Client: The target is a bacterial aspartyl-phosphate phosphatase of the Spo0E family.

Target sequence: MACEKNCGSEIIMIENDEQLTRAQQAIVNLQKILLEARKIHSAEEYRAMSEQILLEIQQREHEIIAYLSKKKTEITVV

Starting minibinder sequence: SEEEVRRAKREVLEAFDELDRRVPRGRVRLRREIRFHARFLRRMAKTLSPELLADIIAVIAAVAKRLAAQ

Structure prediction before any mutation:
């Protein structure tokens, strides 16, 4: 069991700047996916599909904010 | 790599096919959700670049795990 709940990717916690950059890129990619999905799906289908993708974006944004709220010199405990 | 992405896509679709076979016929909403995500992945695979496809495969794989736990 790699994740406890409905996590969408392997990396949920950001511990360094490289992981931050990856999270930023993942958000951009998910947004591009949403734009493509809007083109090829009905409004009803898009609403259903976008819920999971938007949750993934929100999760990555939360992780980014948490990381950026800690100073780079702050040591992650536990 | 493109080969790793193709393999990952195949594995996720196979997981959805397995779920579809195992879900009791009375679970109509669950079966519909299983088929919906598999169809979505197949459609997006036709249009997305390998980089974007890898990201959506990961999202949909997490959905398959969630549905398998139901």

Consultant: Every structure and outcome here comes from computational prediction, with nothing measured in a lab.

Client: Does A58->L in the binder weaken or strengthen binding?

Consultant: Neither; predicted binding is about steady. At this helix 3 position, neither alanine nor the larger leucine keeps a contact with the target. The starting design remains the incumbent, our best so far.

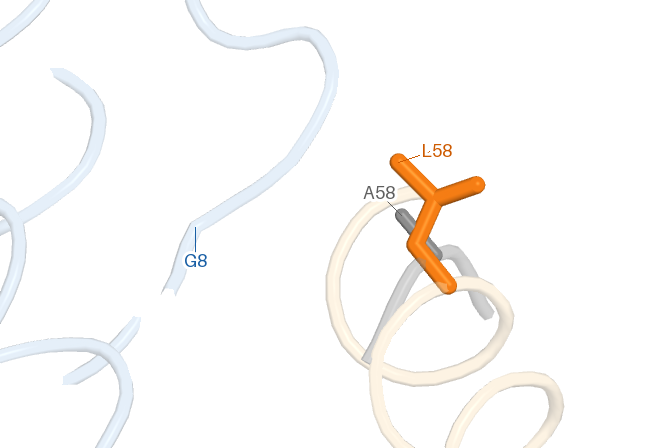
A58->L is shown near target G8, with the old side chain gray, the new one orange and the target blue. Each close-up shows one of several predicted models, with close polar atoms joined by dashes; the text counts only contacts that most of the models share.

Client: If the R43->M mutant were made, would it lose grip on the target?

Consultant: Yes, its predicted grip loosens. R43, on helix 2, rests against target H41 and forms a salt bridge with target E45. Methionine is long but lacks the charged, hydrogen-bonding tip, which may be what matters, though the mutant cannot be placed reliably.

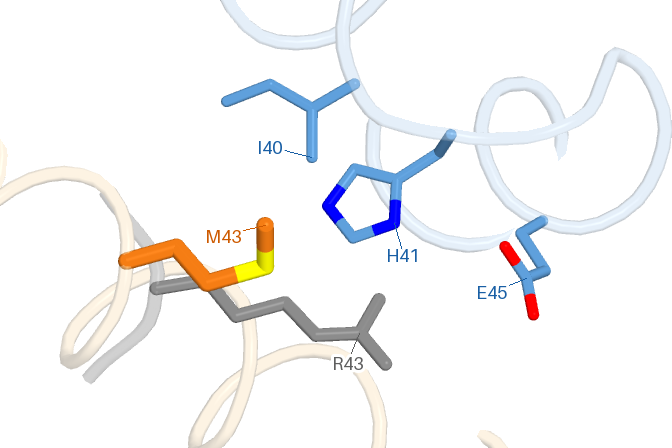
R43->M is shown with target I40, H41 and E45.

Client: V59->H: good idea or bad idea for binding?

Consultant: Bad idea by the prediction; binding drops. V59, on helix 3, lies against target E56. A larger, more polar ring may not fit where the compact valine does, but the new arrangement is uncertain.

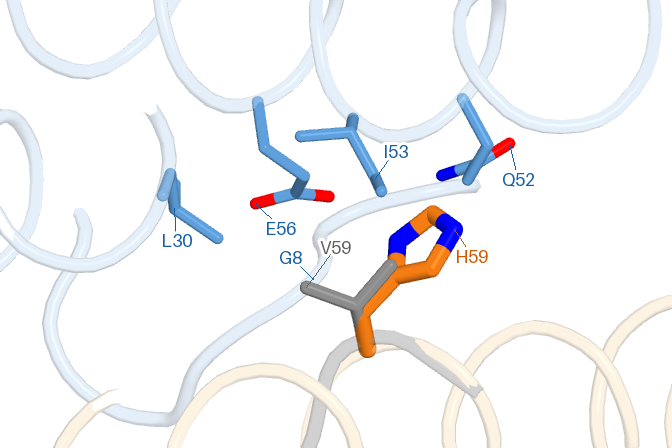
V59->H is overlaid on the earlier pose, with target L30, Q52, I53 and E56.

Client: True or false: compared with the incumbent, R43->P changes binding very little.

Consultant: False; modelled binding deteriorates. Proline cannot make arginine's salt bridge to target E45, and it tends to disrupt helices. Either could contribute, and there is no dependable bound structure to separate them.

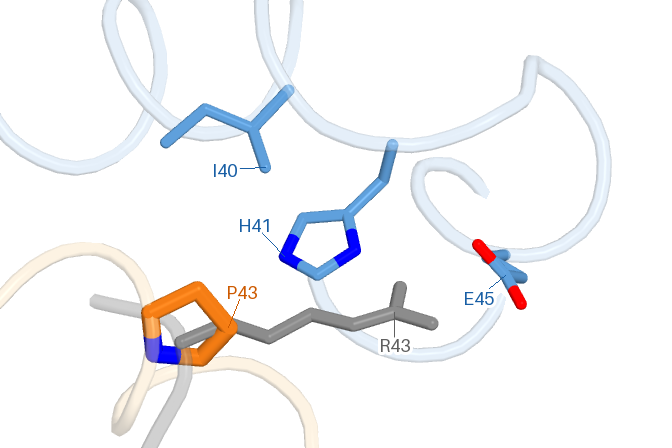
R43->P appears beside target I40, H41 and E45.

Client: In what direction, if any, would L52->F move binding?

Consultant: Downward, in the prediction. L52, on helix 3, nestles against target N29, K32 and I33. Phenylalanine's placement is unresolved, but since it is also hydrophobic, I suspect its size or flat shape.

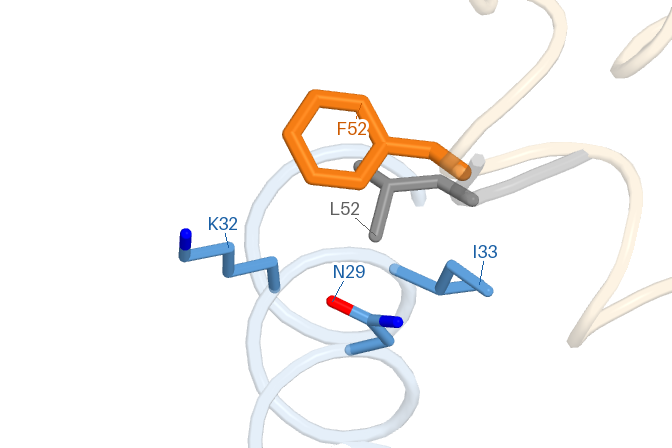
L52->F is drawn with target N29, K32 and I33.

Client: How does A15->L/L48->M/A54->E/I60->L affect recognition of the target?

Consultant: Predicted recognition suffers. Of these residues, only L48, in the loop between helices 2 and 3, steadily touches the target, at I33 and E36. Methionine might fit there less well, or the other substitutions might disturb the binder's fold. No single one can be blamed.

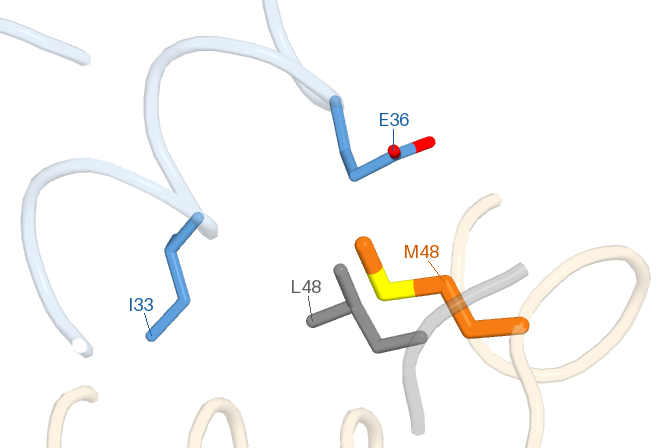
The L48->M substitution is shown with target I33 and E36.

Client: Does E51->L weaken or strengthen binding?

Consultant: It weakens predicted binding. E51, on helix 3, only grazes target N29, and the mutant has no clear docking position. A polar side chain may suit that amide neighbour better, but so faint a contact explains little.

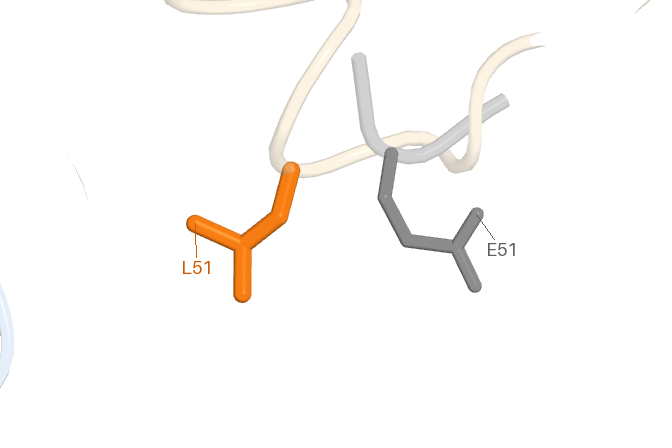
E51->L is shown with no target residue close enough to draw.

Client: Would the F36->Y/F40->V/M44->I/L48->E mutant lose grip?

Consultant: Yes, its grip is expected to loosen. Along helix 2, F36 meets target E45, A48 and M49; F40 meets target A37, H41 and M49; and M44 meets target E36, A37 and I40. The substitutions reshape this whole face and put a negative charge at position 48, near target E36. Their individual effects cannot be separated.

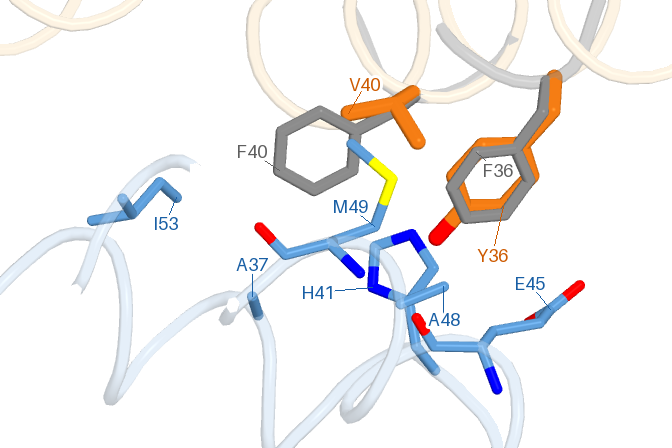
F36->Y/F40->V is overlaid on the earlier pose, with target A37, H41, E45, A48, M49 and I53.

Client: Is M44->F a good or bad idea for binding?

Consultant: A bad one; computed binding drops. Methionine can bend to follow the surface formed by target E36, A37 and I40. A rigid ring probably adapts less easily, although its own contacts remain uncertain.

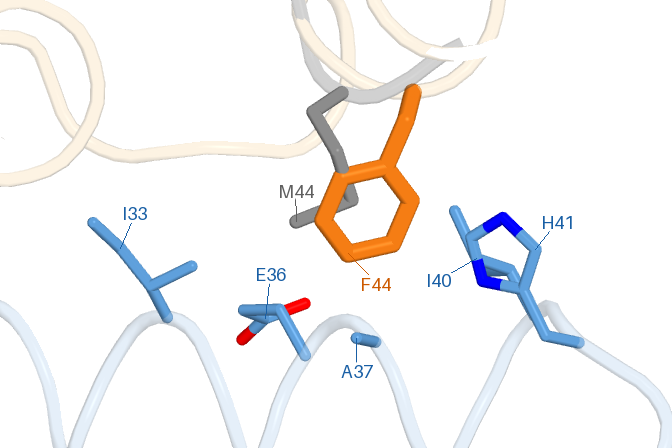
M44->F is superimposed on the earlier pose, with target I33, E36, A37, I40 and H41.

Client: True or false: F40->A/R43->A/L52->K/D55->L changes binding very little.

Consultant: False; predicted binding deteriorates. The alanines remove F40's ring and R43's salt-bridging group. Lysine brings a positive charge near target K32, and leucine cannot reproduce the hydrogen bond from D55, on helix 3, to target N29. Any of these could hurt, and the starting design is still the incumbent.

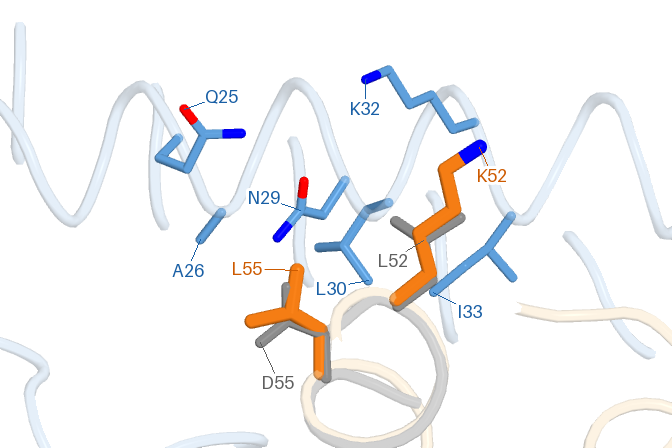
L52->K/D55->L is overlaid on the earlier pose, with target Q25, A26, N29, L30, K32 and I33.

Client: Which way, if any, would F36->R move binding?

Consultant: Upward, by a large predicted margin. Arginine keeps phenylalanine's contacts with target A48 and M49. It gives up the direct one with target E45, but binder R39 now forms a salt bridge to that glutamate. Arginine's long stem plausibly preserves the packing while its charge suits this acidic neighbourhood. This mutant becomes the incumbent.

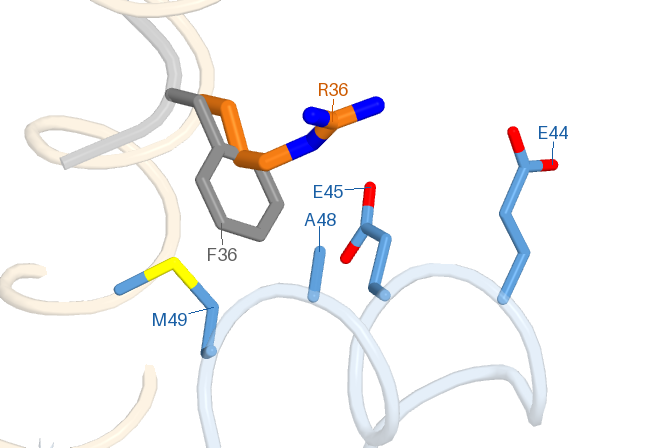
F36->R is shown with target E44, E45, A48 and M49.

Client: I wonder what M44->E does to recognition.

Consultant: Modelled recognition suffers badly. In the incumbent, M44 covers target I33, E36, A37 and I40. Glutamate would put a charge into a mostly hydrophobic patch, beside another acid, which may be why no convincing complex emerges.

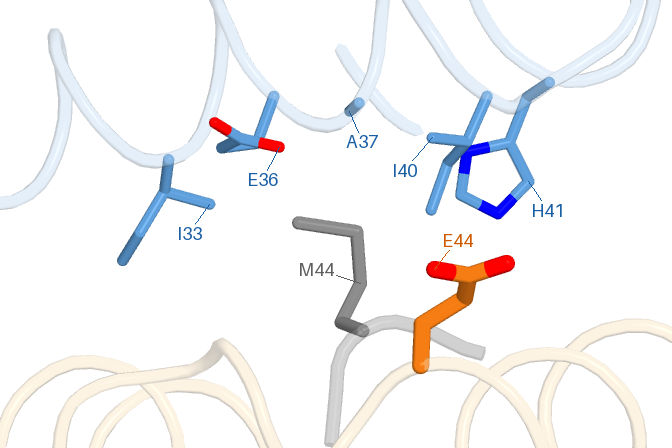
M44->E is laid over the earlier pose, with target I33, E36, A37, I40 and H41.

Client: Does V63->A weaken or strengthen binding?

Consultant: It greatly weakens predicted binding. V63, on helix 3, only brushes target Q52, so the contacts do not account for a loss this large. Valine might help support the binder's own structure.

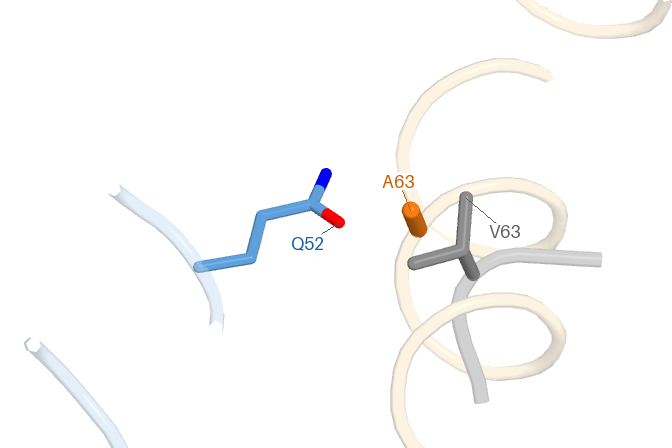
V63->A is overlaid on the earlier pose beside target Q52.

Client: If D17->E/K46->R/T47->I/L52->E were made, would it lose grip?

Consultant: Yes, its predicted grip loosens sharply. D17 on helix 1 and K46 on helix 2 have no lasting target contacts, and T47 only skims target E36 and I40. Putting a charge in place of L52, against target I33, is the natural suspect, but this mutant does not isolate it.

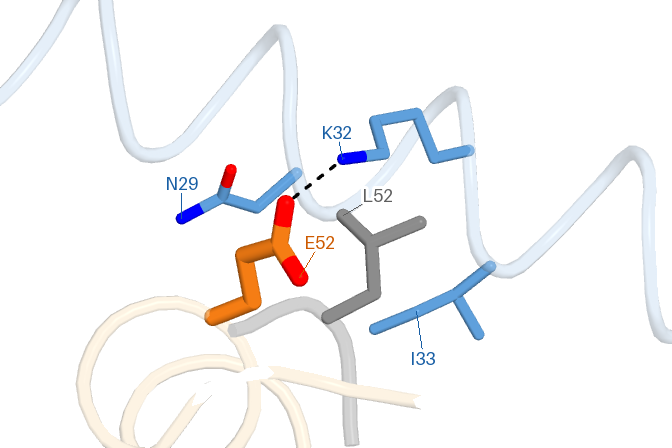
The L52->E substitution appears with target N29, K32 and I33.

Client: F40->Y/L48->F/L52->Q/R66->K: good idea or bad?

Consultant: Bad; computed binding drops steeply. F40 sits among target A37, H41, M49 and I53, where an added hydroxyl may be hard to accommodate. L48 and L52 both touch target I33, and one becomes bulkier while the other turns polar. R66, on helix 3, hardly reaches target Q52. The loss could come from one substitution or several.

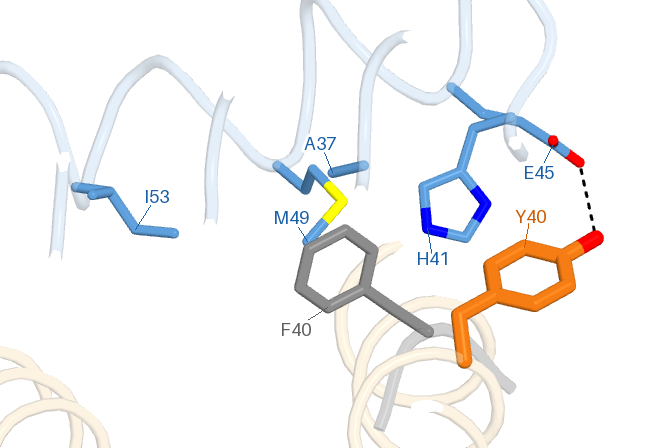
The F40->Y substitution is drawn with target A37, H41, E45, M49 and I53.

Client: True or false: compared with the incumbent, M44->L changes binding very little.

Consultant: False; binding is predicted to deteriorate. Leucine retains target E36 and A37 and picks up H41, but loses target I33 and I40. Together with the phenylalanine and glutamate results, this suggests a need for a flexible, unbranched, nonpolar side chain. M44 stays.

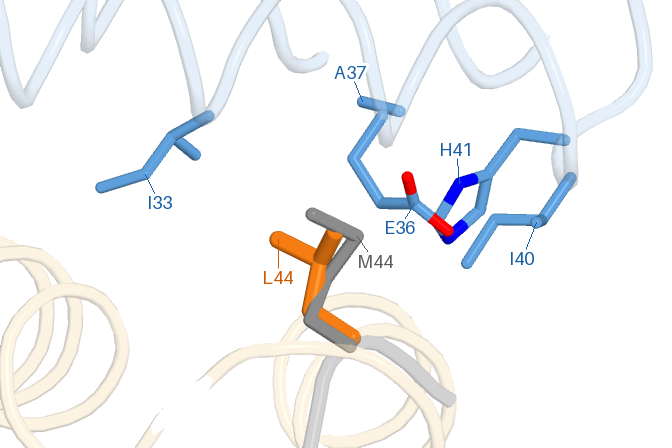
M44->L is shown with target I33, E36, A37, I40 and H41.

Client: In what direction, if any, would T47->V move binding?

Consultant: Upward, according to the prediction. Threonine, at the end of helix 2, makes only glancing contact with target E36 and I40, whereas valine settles against I40. Trading a hydroxyl for a methyl likely suits that hydrophobic neighbour. Binder R36 also gains contact with target E45. The new incumbent carries F36->R/T47->V.

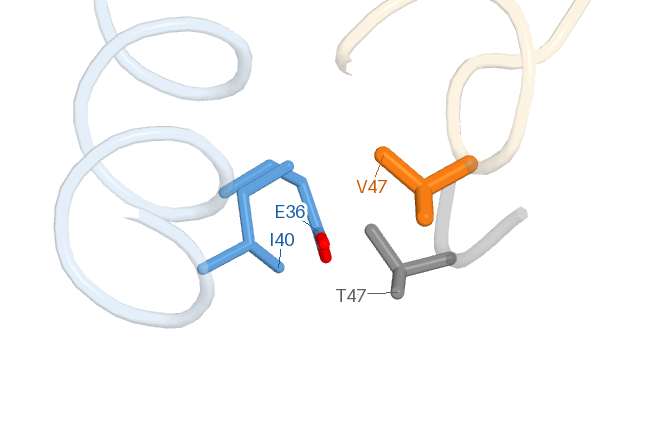
T47->V appears beside target E36 and I40.

Client: Help me understand the effect of R43->H on recognition.

Consultant: Predicted recognition suffers. In this incumbent, R43 lies along target I40 and H41 and hydrogen-bonds to the I40 backbone. Histidine loses that bond and scarcely reaches either residue, presumably because it is shorter. R43 is kept.

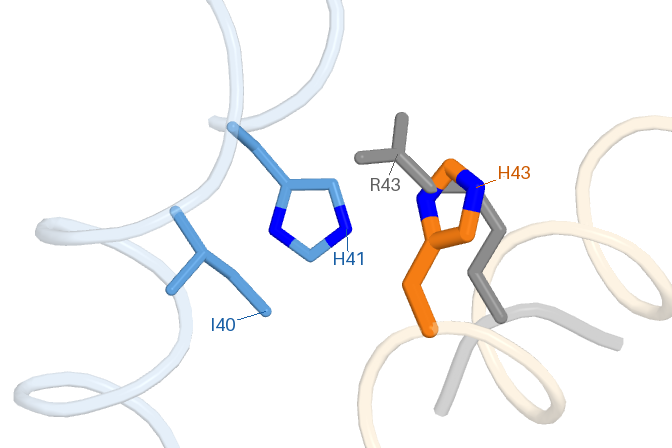
R43->H is drawn with target I40 and H41.

Client: Does K9->L/I56->L/A58->K/A62->K weaken or strengthen binding?

Consultant: It strengthens predicted binding. On helix 3, A62 has no steady target contact, but K62 lies against target E56 and forms a salt bridge with it, despite the like charge of target R60 nearby. L56 keeps isoleucine's contacts with target I33 and I53, and binder V59 gains target Q52. Position 9, on helix 1, and position 58 make no lasting contact before or after. The salt bridge is a plausible contributor, but its effect is not isolated. All four substitutions are carried forward.

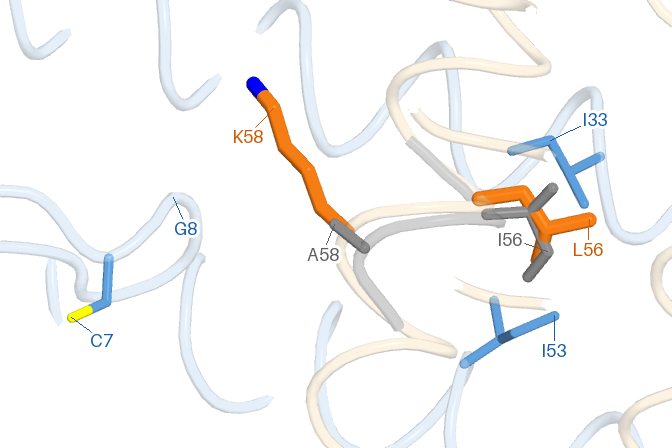
I56->L/A58->K is shown with target C7, G8, I33 and I53.

Client: Which design is best overall?

Consultant: The one carrying K9->L/F36->R/T47->V/I56->L/A58->K/A62->K. Its predicted binding is far better than the starting design's, and its interface is modelled with confidence.

Final sequence: SEEEVRRALREVLEAFDELDRRVPRGRVRLRREIRRHARFLRRMAKVLSPELLADLIKVIAKVAKRLAAQ

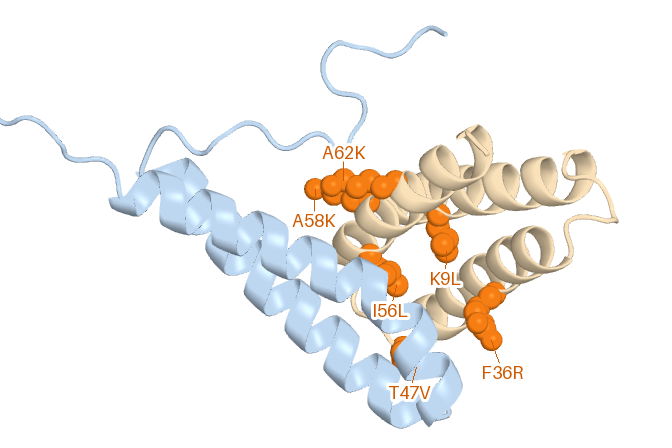
The final complex shows the target in pale blue and the binder in pale orange, with side chains that differ from the start as orange spheres.

Client: So what does this target want from a binder?

Consultant: The predictions favor a closely fitted hydrophobic centre with polar partners around it. Binder F40, M44, L48, L52 and L56 cover the patch formed by target I33, A37, I40, M49 and I53. Single substitutions support methionine at binder position 44, leucine at 52 and valine at 47, 59 and 63. The evidence for F40, L48 and L56 rests on contacts and combined substitutions.

Around that centre, they favor long, positively charged side chains. Binder R36, which gives the large predicted gain, ends up in a salt bridge with target E45. Binder R43 reaches the backbone of target I40, and K62 pairs with target E56, though its separate value is unknown. Binder E51 and D55 offer hydrogen bonds to target N29.

They argue against rings at binder positions 44, 52 and 59, a negative charge at 44, leucine at 51, alanine at 63, and giving up arginine's reach and polar tip at 43. Even a mild swap such as M44->L costs predicted binding, so shape appears to matter along with hydrophobicity.